# Designing a nanobody against a DUF4280 protein

The target is a DUF4280 domain-containing protein from Pseudomonadota.

Target sequence: MSTLVTTGAMIMCAAGSAPVPFTAIGQIFLGAGMAGNISSVIPMVDIPTFGSCTILAAETLGVDTVCVPAPAGTWIPGVPTVLMGEMCALDQTSILMCSIGGAITVQFPGQISAIAAA

Starting nanobody, numbered sequentially along the chain: QVQLQESGGGLVQPGGSLRLSCAASGFTGKLRLMGWFRQAPGKEREFVAASSADSDGANYADSVKGRFTISTDNAKNTVYLQMNSLNSGDTAVYYCAAIIAEDDDDDYYRITMYWGQGTQVTVSS

Predicted complex (target, then binder):
């Protein structure tokens, strides 16, 4: 069982400095927020900066420490049995890879009522 | 100590095939996702493919769709990348990546991404 994710969710990168708000763009609402899907991966639109990046800081010896999110692929696995438009729904268990080497997770899904069997 | 052991790289002719494998070991938490990135000389590391460890979710970069297939063997904590119809643009060091949730009971929010050492794939023309 997993909770579906909406705009207003809080996401966190393992290499980031703080959780940040997630934005979903679409036509389907779950309560007051638009529902996310596995393609909700647009940097600086869906996925804002996480502030700093410990991986960049280590690789550049402190010269470049600022997170510029670099989502790689889609959120995985999503919820194959639930579609938000043409794309699988995004749930709290899904993970988004960052090309720099971080992993992005959903700490808070933005709503608590809509749940899917996964 | 988490370890990712890649194998299967090598030299291949254009149009040929290779199969990469990567085994994850040395962890106590839950393996959530495994995948492959690649880095060609003078280029940034790019995503190739990734697969969920728990379900059938998989995703591919557009440049490899239809030619590469990712698969997993959960009993062995191993991911495979079947690479067909290789061309010179596929020449790179291929890195295995794994995402592991540290098991503090149900604490799936704490995850770490680990990298392998890389295996060279060279497509000679």
């Amino acid at each position: 069982m997993s909770t579906l994710v909406t705009t207003g969710a809080m996401i966190m990168c393992a290499a980031g400095s703080a959780p940040v708000p997630f934005t979903a763009i679409g036509q389907i609402f779950l309560g007051a927020g638009m529902a996310g899907n596995i393609s909700s991966v647009i940097p600086m639109v869906d996925i804002p900066t996480f502030g700093s990046c410990t991986i960049l800081a280590a690789e550049t010896l402190g010269v470049d420490t600022v997170c510029v999110p670099a989502p790689a692929g889609t959120w995985i696995p999503g919820v194959p049995t639930v579609l938000m438009g043409e794309m699988c729904a995004l749930d709290q268990t899904s993970i988004l890879m960052c090309s720099i080497g971080g992993a992005i997770t959903v700490q808070f899904p933005g709503q608590i009522s809509a749940i899917a069997a996964a | 100590q988490v370890q990712l052991q890649e194998s299967g790289g090598g030299l291949v002719q254009p149009g040929g095939s290779l199969r990469l494998s990567c085994a994850a070991s040395g962890f106590t938490g839950k393996l959530r996702l495994m995948g492959w990135f690649r880095q060609a000389p003078g280029k940034e590391r790019e995503f190739v493919a990734a697969s969920s460890a728990d379900s059938d979710g998989a995703n591919y970069a557009d440049s490899v769709k239809g030619r590469f297939t990712i698969s997993t063997d959960n009993a062995k904590n191993t991911v495979y990348l079947q690479m067909n119809s290789l061309n010179s643009g596929d020449t790179a060091v291929y890195y295995c990546a794994a995402i592991i949730a540290e098991d503090d009971d149900d604490d799936y929010y704490r995850i770490t991404m680990y990298w392998g050492q890389g295996t060279q794939v060279t497509v000679s023309s």

All structures and binding outcomes here are computed predictions, and none has been measured in an assay.

## 1. Thr112Leu

The binder's Thr112, in CDR3, has no lasting contact with the target. Does Thr112Leu improve predicted affinity?

No, predicted affinity drops, and the binder can no longer be placed reliably. The old contacts offer no explanation. The starting design remains the parent sequence.

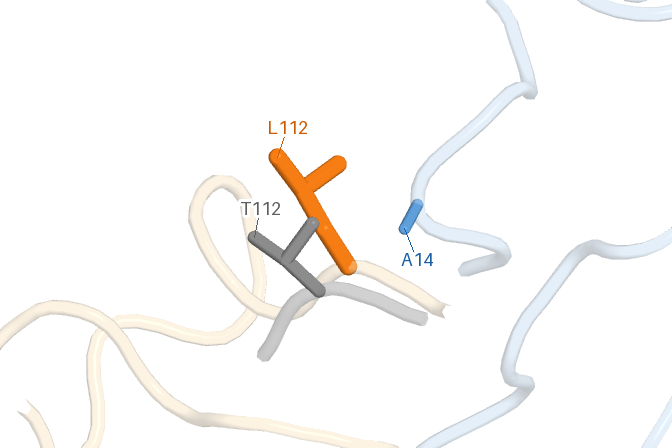
Thr112Leu near target Ala14, with the old side chain gray, the new one orange and target residues blue. These views use one predicted model apiece and draw its polar contacts as dashes; the discussion ignores those that don't recur across predictions.

## 2. Arg32Asn and Asn59Gln

The binder's Arg32, in CDR1, hydrogen-bonds to the backbone of target Thr93 and rests against Ile95. Its Asn59, in CDR2, lies along target Gly73, Thr74 and Ile76, hydrogen-bonding to the Thr74 backbone. Is a variant with Arg32Asn and Asn59Gln worth pursuing?

No, it is predicted to bind far worse, with no dependable placement. Shortening one side chain and lengthening the other could break both hydrogen bonds, but this round cannot divide the blame.

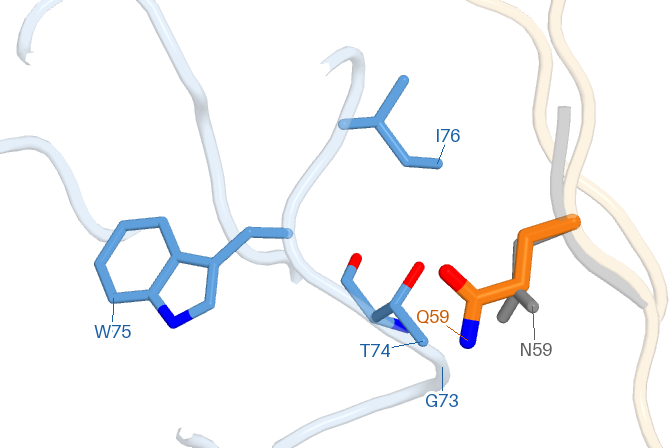
Asn59Gln beside target Gly73, Thr74, Trp75 and Ile76.

## 3. Ser51Asp and Ile111Lys

The binder's Ser51, in CDR2, grazes target Ile76, while its Ile111, in CDR3, sits against target Ile95, Ala103 and Thr105. Are Ser51Asp and Ile111Lys together a gain or a loss for predicted binding?

Seemingly a large loss, leaving the binder's position uncertain. Both mutations bring charge to largely nonpolar surface, where shedding water is costly, so either could be responsible.

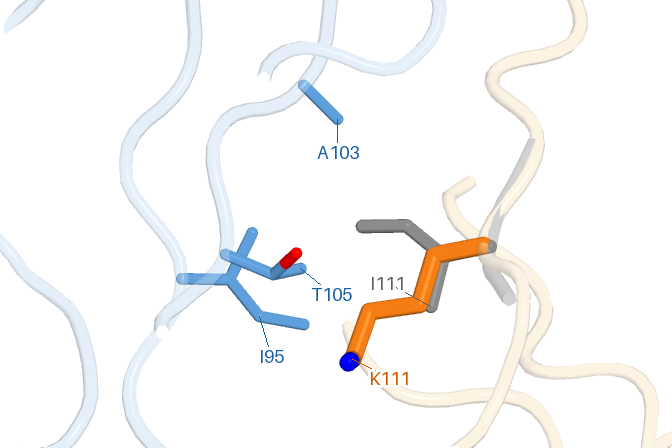
Ile111Lys with target Ile95, Ala103 and Thr105.

## 4. Asp103Tyr

The binder's Asp103, in CDR3, does not consistently reach the target. Would you expect Asp103Tyr to destabilise the complex?

Yes, the modelled complex is less stable. The tyrosine finds no partner either. Elsewhere, binder Phe47 and Ala50 meet target Met97, and binder Ile111 leaves target Ala103. These shifts do not clearly explain the decline.

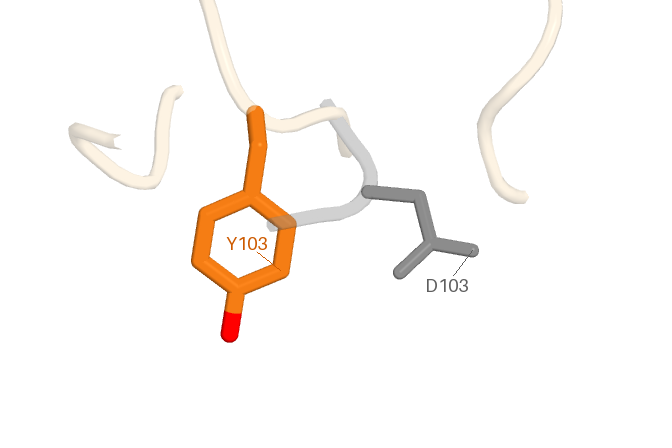
Asp103Tyr, with no target residue close enough to be drawn.

## 5. Ser52Trp

The binder's Ser52, in CDR2, only brushes target Ile76 and Pro77. Is the Ser52Trp variant predicted to bind more strongly than the parent sequence?

No, it is predicted to be much weaker, and no convincing complex emerges. Tryptophan may crowd this spot, though that is only an inference.

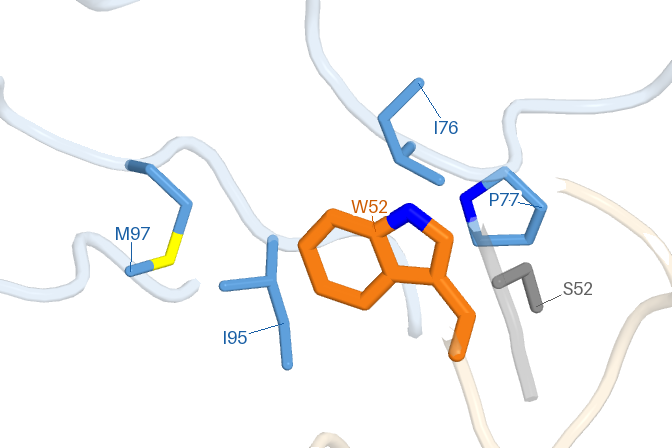
Ser52Trp with target Ile76, Pro77, Ile95 and Met97.

## 6. Ser52Tyr and Tyr109Leu

The binder's Ser52 lies at the edge of target Ile76 and Pro77. Its Tyr109, in CDR3, hydrogen-bonds to target Gln92 and leans on Gln92 and Gln107. Is a variant with Ser52Tyr and Tyr109Leu worth synthesizing for tighter binding?

No, it is expected to bind far worse, without a reliable arrangement. Position 52 again receives a bulky ring, and leucine lacks tyrosine's hydrogen-bonding hydroxyl. Either or both may matter.

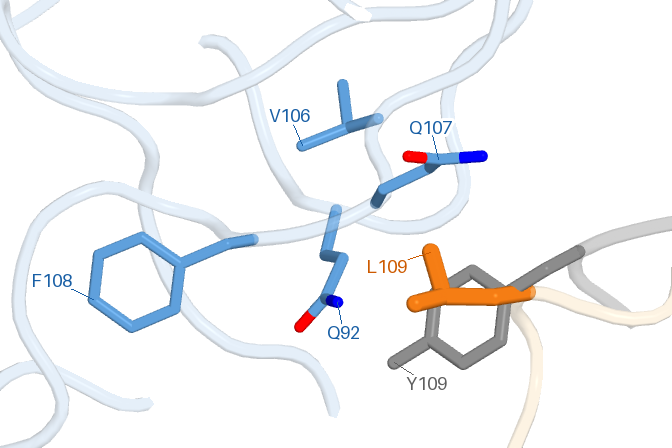
Tyr109Leu with target Gln92, Val106, Gln107 and Phe108.

## 7. Asn59His

The binder's Asn59 fits along the target loop at Gly73, Thr74 and Ile76 and bonds to the Thr74 backbone. Does Asn59His improve predicted affinity?

No, predicted affinity falls sharply, and the binding geometry becomes uncertain. Histidine can form hydrogen bonds, but its ring probably cannot reproduce the fit of the compact amide.

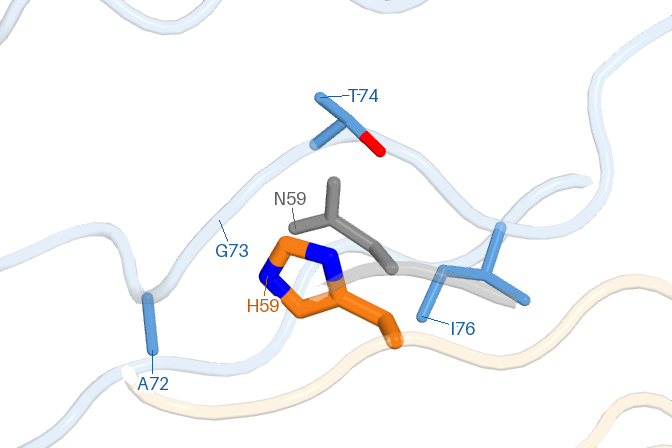
Asn59His beside target Ala72, Gly73, Thr74 and Ile76.

## 8. Gly57Ala

The binder's Gly57, in CDR2, makes only glancing contact with target Ile76 and Pro77. Is the Gly57Ala variant worth pursuing?

Yes, it is predicted to bind better and becomes the parent sequence. The new methyl group rests on target Pro77. Binder Phe47 and Ala50 also reach target Met97, while binder Asn59 leaves target Ile76. The Met97 contacts appeared in round 4 without a net benefit, so the likelier reasons are the nonpolar contact with proline and perhaps a stiffer CDR2.

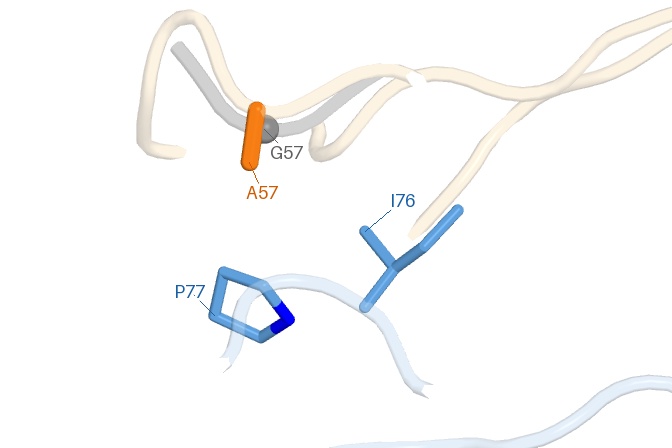
Gly57Ala beside target Ile76 and Pro77.

## 9. Ser52Asp

The binder's Ser52 still only skims target Ile76 and Pro77. Is Ser52Asp a gain or a loss for predicted binding?

Seemingly neither, so the parent sequence stands. Aspartate settles against target Pro77, but binder Arg45 loses its hydrogen bond to the target's Ile100 backbone. Binder Tyr109 and Ile111 also part from target Gln107 and Ile95, respectively. The gain and losses may cancel.

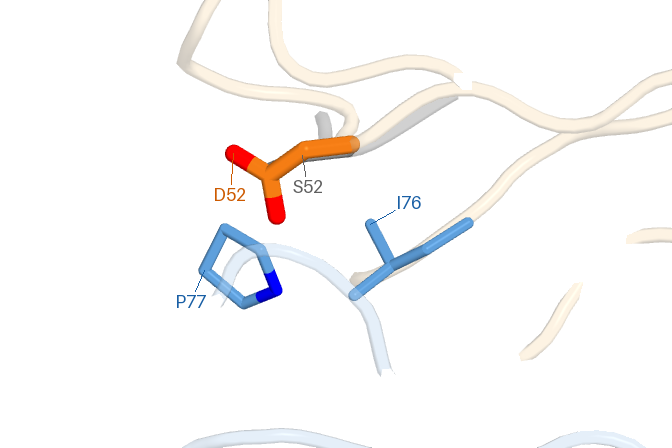
Ser52Asp beside target Ile76 and Pro77.

## 10. Asn59Gly

In this parent sequence, binder Asn59 touches target Gly73 and Thr74 and keeps its bond to the Thr74 backbone. Would you expect Asn59Gly to destabilise the complex?

Yes, it is predicted to. Glycine merely grazes target Ile76, and the hydrogen bond disappears. Binder Ala50 also leaves target Met97, and binder Ile111 leaves target Ile95. Removing the amide probably costs the binder an anchor.

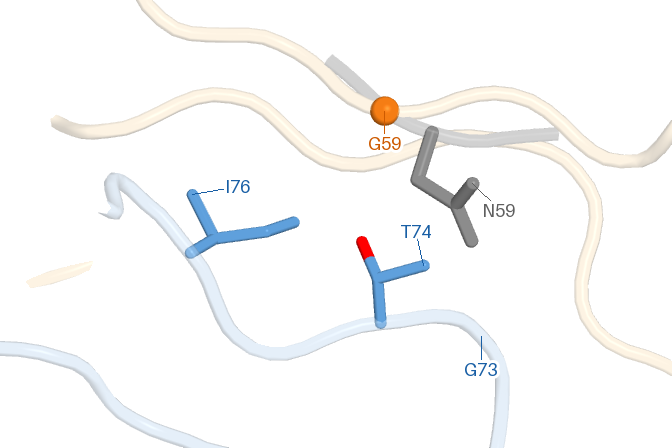
Asn59Gly beside target Gly73, Thr74 and Ile76.

## 11. Asn59Lys

The binder's Asn59 holds the same target loop at Gly73 and Thr74. Is the Asn59Lys variant predicted to bind more strongly than the parent sequence?

No, it is predicted to be far weaker, with no trustworthy placement. Lysine can donate hydrogen bonds but is long and charged. With histidine and glycine also faring worse, the site seems to need asparagine's particular reach and shape.

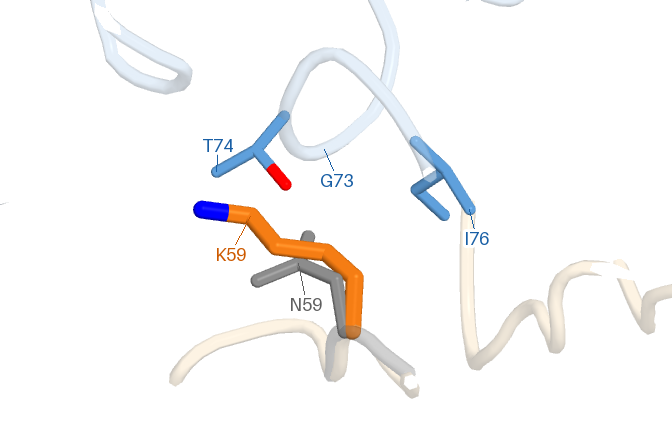
Asn59Lys beside target Gly73, Thr74 and Ile76.

## 12. Ser52Asn

The binder's Ser52 sits just within reach of target Ile76 and Pro77. Is the Ser52Asn variant worth synthesizing for tighter binding?

No, it is expected to bind far worse, and the complex is poorly defined. Aspartate is nearly the same size and was tolerated, so bulk alone cannot account for this position. The contacts do not explain the difference.

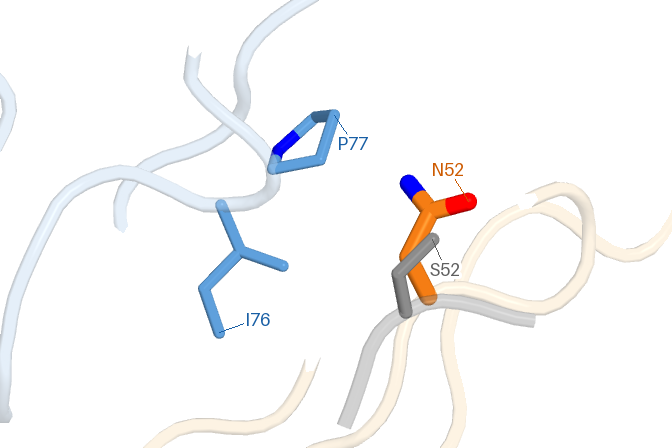
Ser52Asn beside target Ile76 and Pro77.

## 13. Met113Gln

The binder's Met113, in CDR3, lies against target Met97 and Gly101. Does Met113Gln improve predicted affinity?

No, predicted affinity is about steady, and methionine stays. Glutamine gives up the Met97 contact but hydrogen-bonds to the backbones of target Gly101 and Ala103. Binder Phe37 shifts from target Ala72 and Ser99 to Gly101, and binder Arg45 loses its bond to the Ser99 backbone. Binder Phe47 and Arg32 gain contact with target Ser99 and Thr93, respectively. The new interactions seem only to repay what is lost.

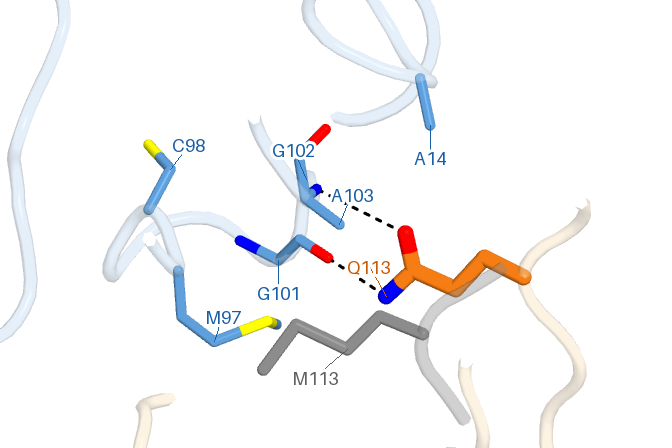
Met113Gln with target Met97, Cys98, Gly101, Gly102 and Ala103.

## 14. Ile99Val

The binder's Ile99, in CDR3, rests on target strand residues Met97 and Ala103 and nearby Ile95. Is the Ile99Val variant worth pursuing?

Yes, it is predicted to bind better and becomes the parent sequence. Valine keeps the same partners, although binder Ile111 leaves target Ile95 and Ala103, and binder Arg45 loses its bond to the target's Ile100 backbone. The smaller side chain may fit more comfortably, but the contacts alone do not explain the gain.

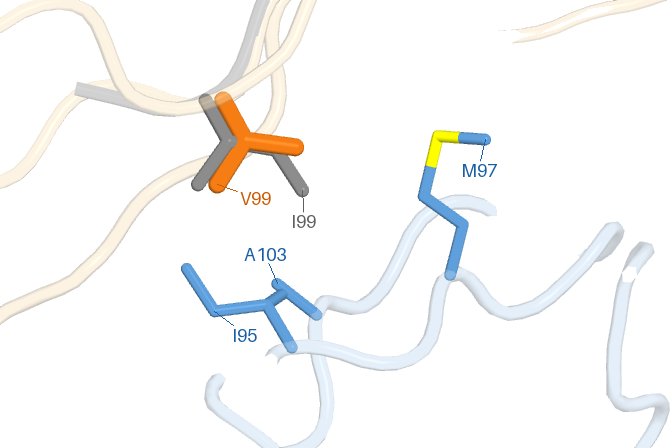
Ile99Val with target Ile95, Met97 and Ala103.

## 15. Ser52Asp and Ile111Val

The binder's Ser52 brushes target Ile76 and Pro77, and its Ile111 now rests only on target Thr105. Are Ser52Asp and Ile111Val together a gain or a loss for predicted binding?

Seemingly a gain, and both enter the parent sequence. Asp52 meets target Pro77, and Val111 keeps Thr105. Binder Asn59 regains target Ile76, binder Tyr108 reaches target Gln92, and the backbone of binder Tyr109 hydrogen-bonds to target Thr105. The loops may be seating more closely. Ser52Asp was neutral in a different parent sequence and Ile111Val is untested alone, so the credit belongs to the pair.

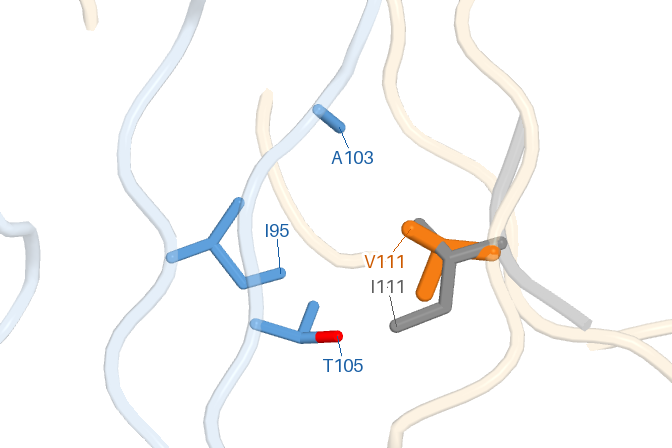
Ile111Val with target Ile95, Ala103 and Thr105.

## 16. Ser55Ile

The binder's Ser55, in CDR2, has only a light contact with target Pro77. Would you expect Ser55Ile to destabilise the complex?

No, predicted stability is about the same, and serine stays. Isoleucine does lie against Pro77, but binder Asp52 and Ala57 already touch that proline, so further coverage may add little.

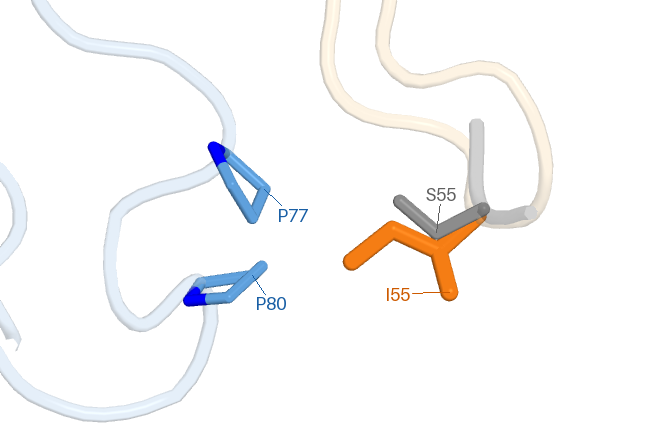
Ser55Ile near target Pro77 and Pro80.

## 17. Leu33Ile and Asp52Arg

The binder's Leu33, in CDR1, nestles among target Ile76, Ile95 and Met97, while its Asp52 touches target Pro77. Is a variant with Leu33Ile and Asp52Arg predicted to bind more strongly than the parent sequence?

No, it is predicted to be much weaker and cannot be positioned with confidence. Isoleucine branches nearer the backbone, which could spoil the hydrophobic fit, and arginine adds length and reverses the charge. Their effects cannot be separated.

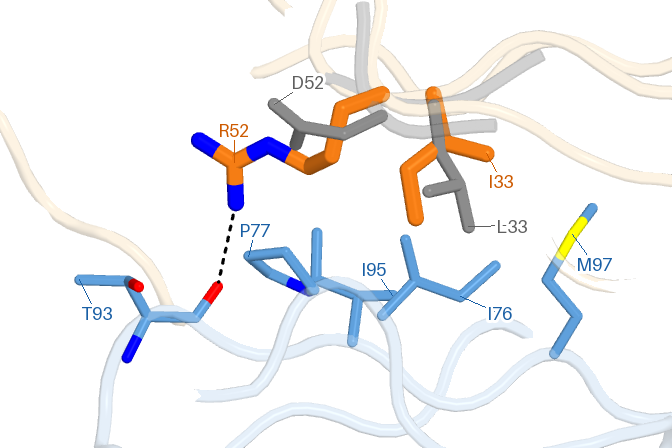
Leu33Ile and Asp52Arg with target Ile76, Pro77, Thr93, Ile95 and Met97.

## 18. Asp52Ser and Met113Gln

The binder's Asp52 rests on target Pro77, and its Met113 covers target Met97, Gly101 and Gly102. Is a variant with Asp52Ser and Met113Gln worth synthesizing for tighter binding?

No, it is expected to bind far worse. Serine keeps Pro77, and glutamine touches Gly102 and bonds to the Gly101 and Ala103 backbones, but leaves Met97. Binder Phe37 moves from target Ala72 to Gly101, and binder Phe47 loses target Gly73. Binder Arg45 trades its bond to the target's Ser99 backbone for a salt bridge with target Glu59. Serine and glutamine coexisted harmlessly in round 13, so their cost probably depends on the surrounding sequence.

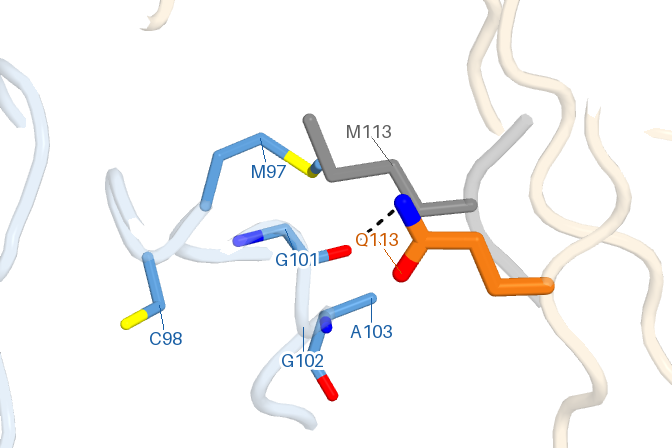
Met113Gln with target Met97, Cys98, Gly101, Gly102 and Ala103.

## The final design and what the target favors

The best design comes from round 15 and carries Ser52Asp, Gly57Ala, Ile99Val and Ile111Val. It has a confidently modelled interface and is predicted to bind far better than the starting design.

Final sequence: QVQLQESGGGLVQPGGSLRLSCAASGFTGKLRLMGWFRQAPGKEREFVAASDADSDAANYADSVKGRFTISTDNAKNTVYLQMNSLNSGDTAVYYCAAVIAEDDDDDYYRVTMYWGQGTQVTVSS

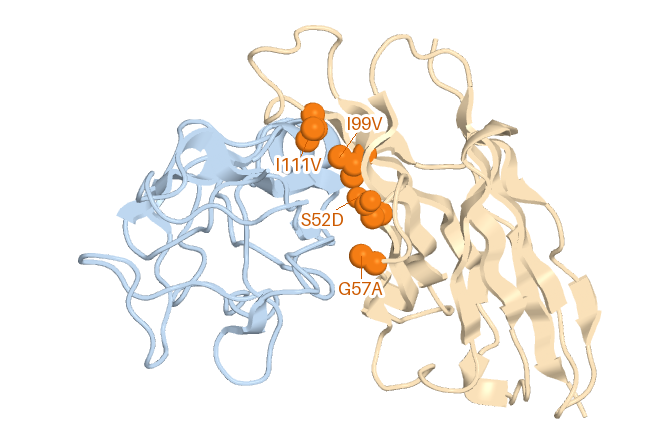
The final complex, with the target pale blue, the binder pale orange and side chains that differ from the start as orange spheres.

The predictions favor nonpolar side chains over the target's hydrophobic patch around Ile76, Ile95 and Met97. Binder Leu33, Phe37, Val99 and Met113 cover it, with framework Phe47 and Trp115 on either side. Valine is favored over isoleucine at binder position 99. At target Pro77, they favor a small alanine at binder position 57 and aspartate at 52, the latter in company with Val111 on target Thr105.

Polar contacts frame this patch. The best supported is binder Asn59 bonding to the target's Thr74 backbone. Binder Arg32 holds the backbone of target Thr93, Arg45 that of Ser99 and Ile100, and Tyr108 and Tyr109 engage target Gln92, Thr105 and Gln107, though none of these is tested alone.

The predictions argue against replacing Asn59, putting tryptophan or asparagine at binder position 52, or adding hydrophobic bulk at binder positions 103 and 112. Charges at binder positions 51 and 111 are suspect, though tried only together. Overall, they favor small adjustments of fit that preserve the backbone hydrogen bonds.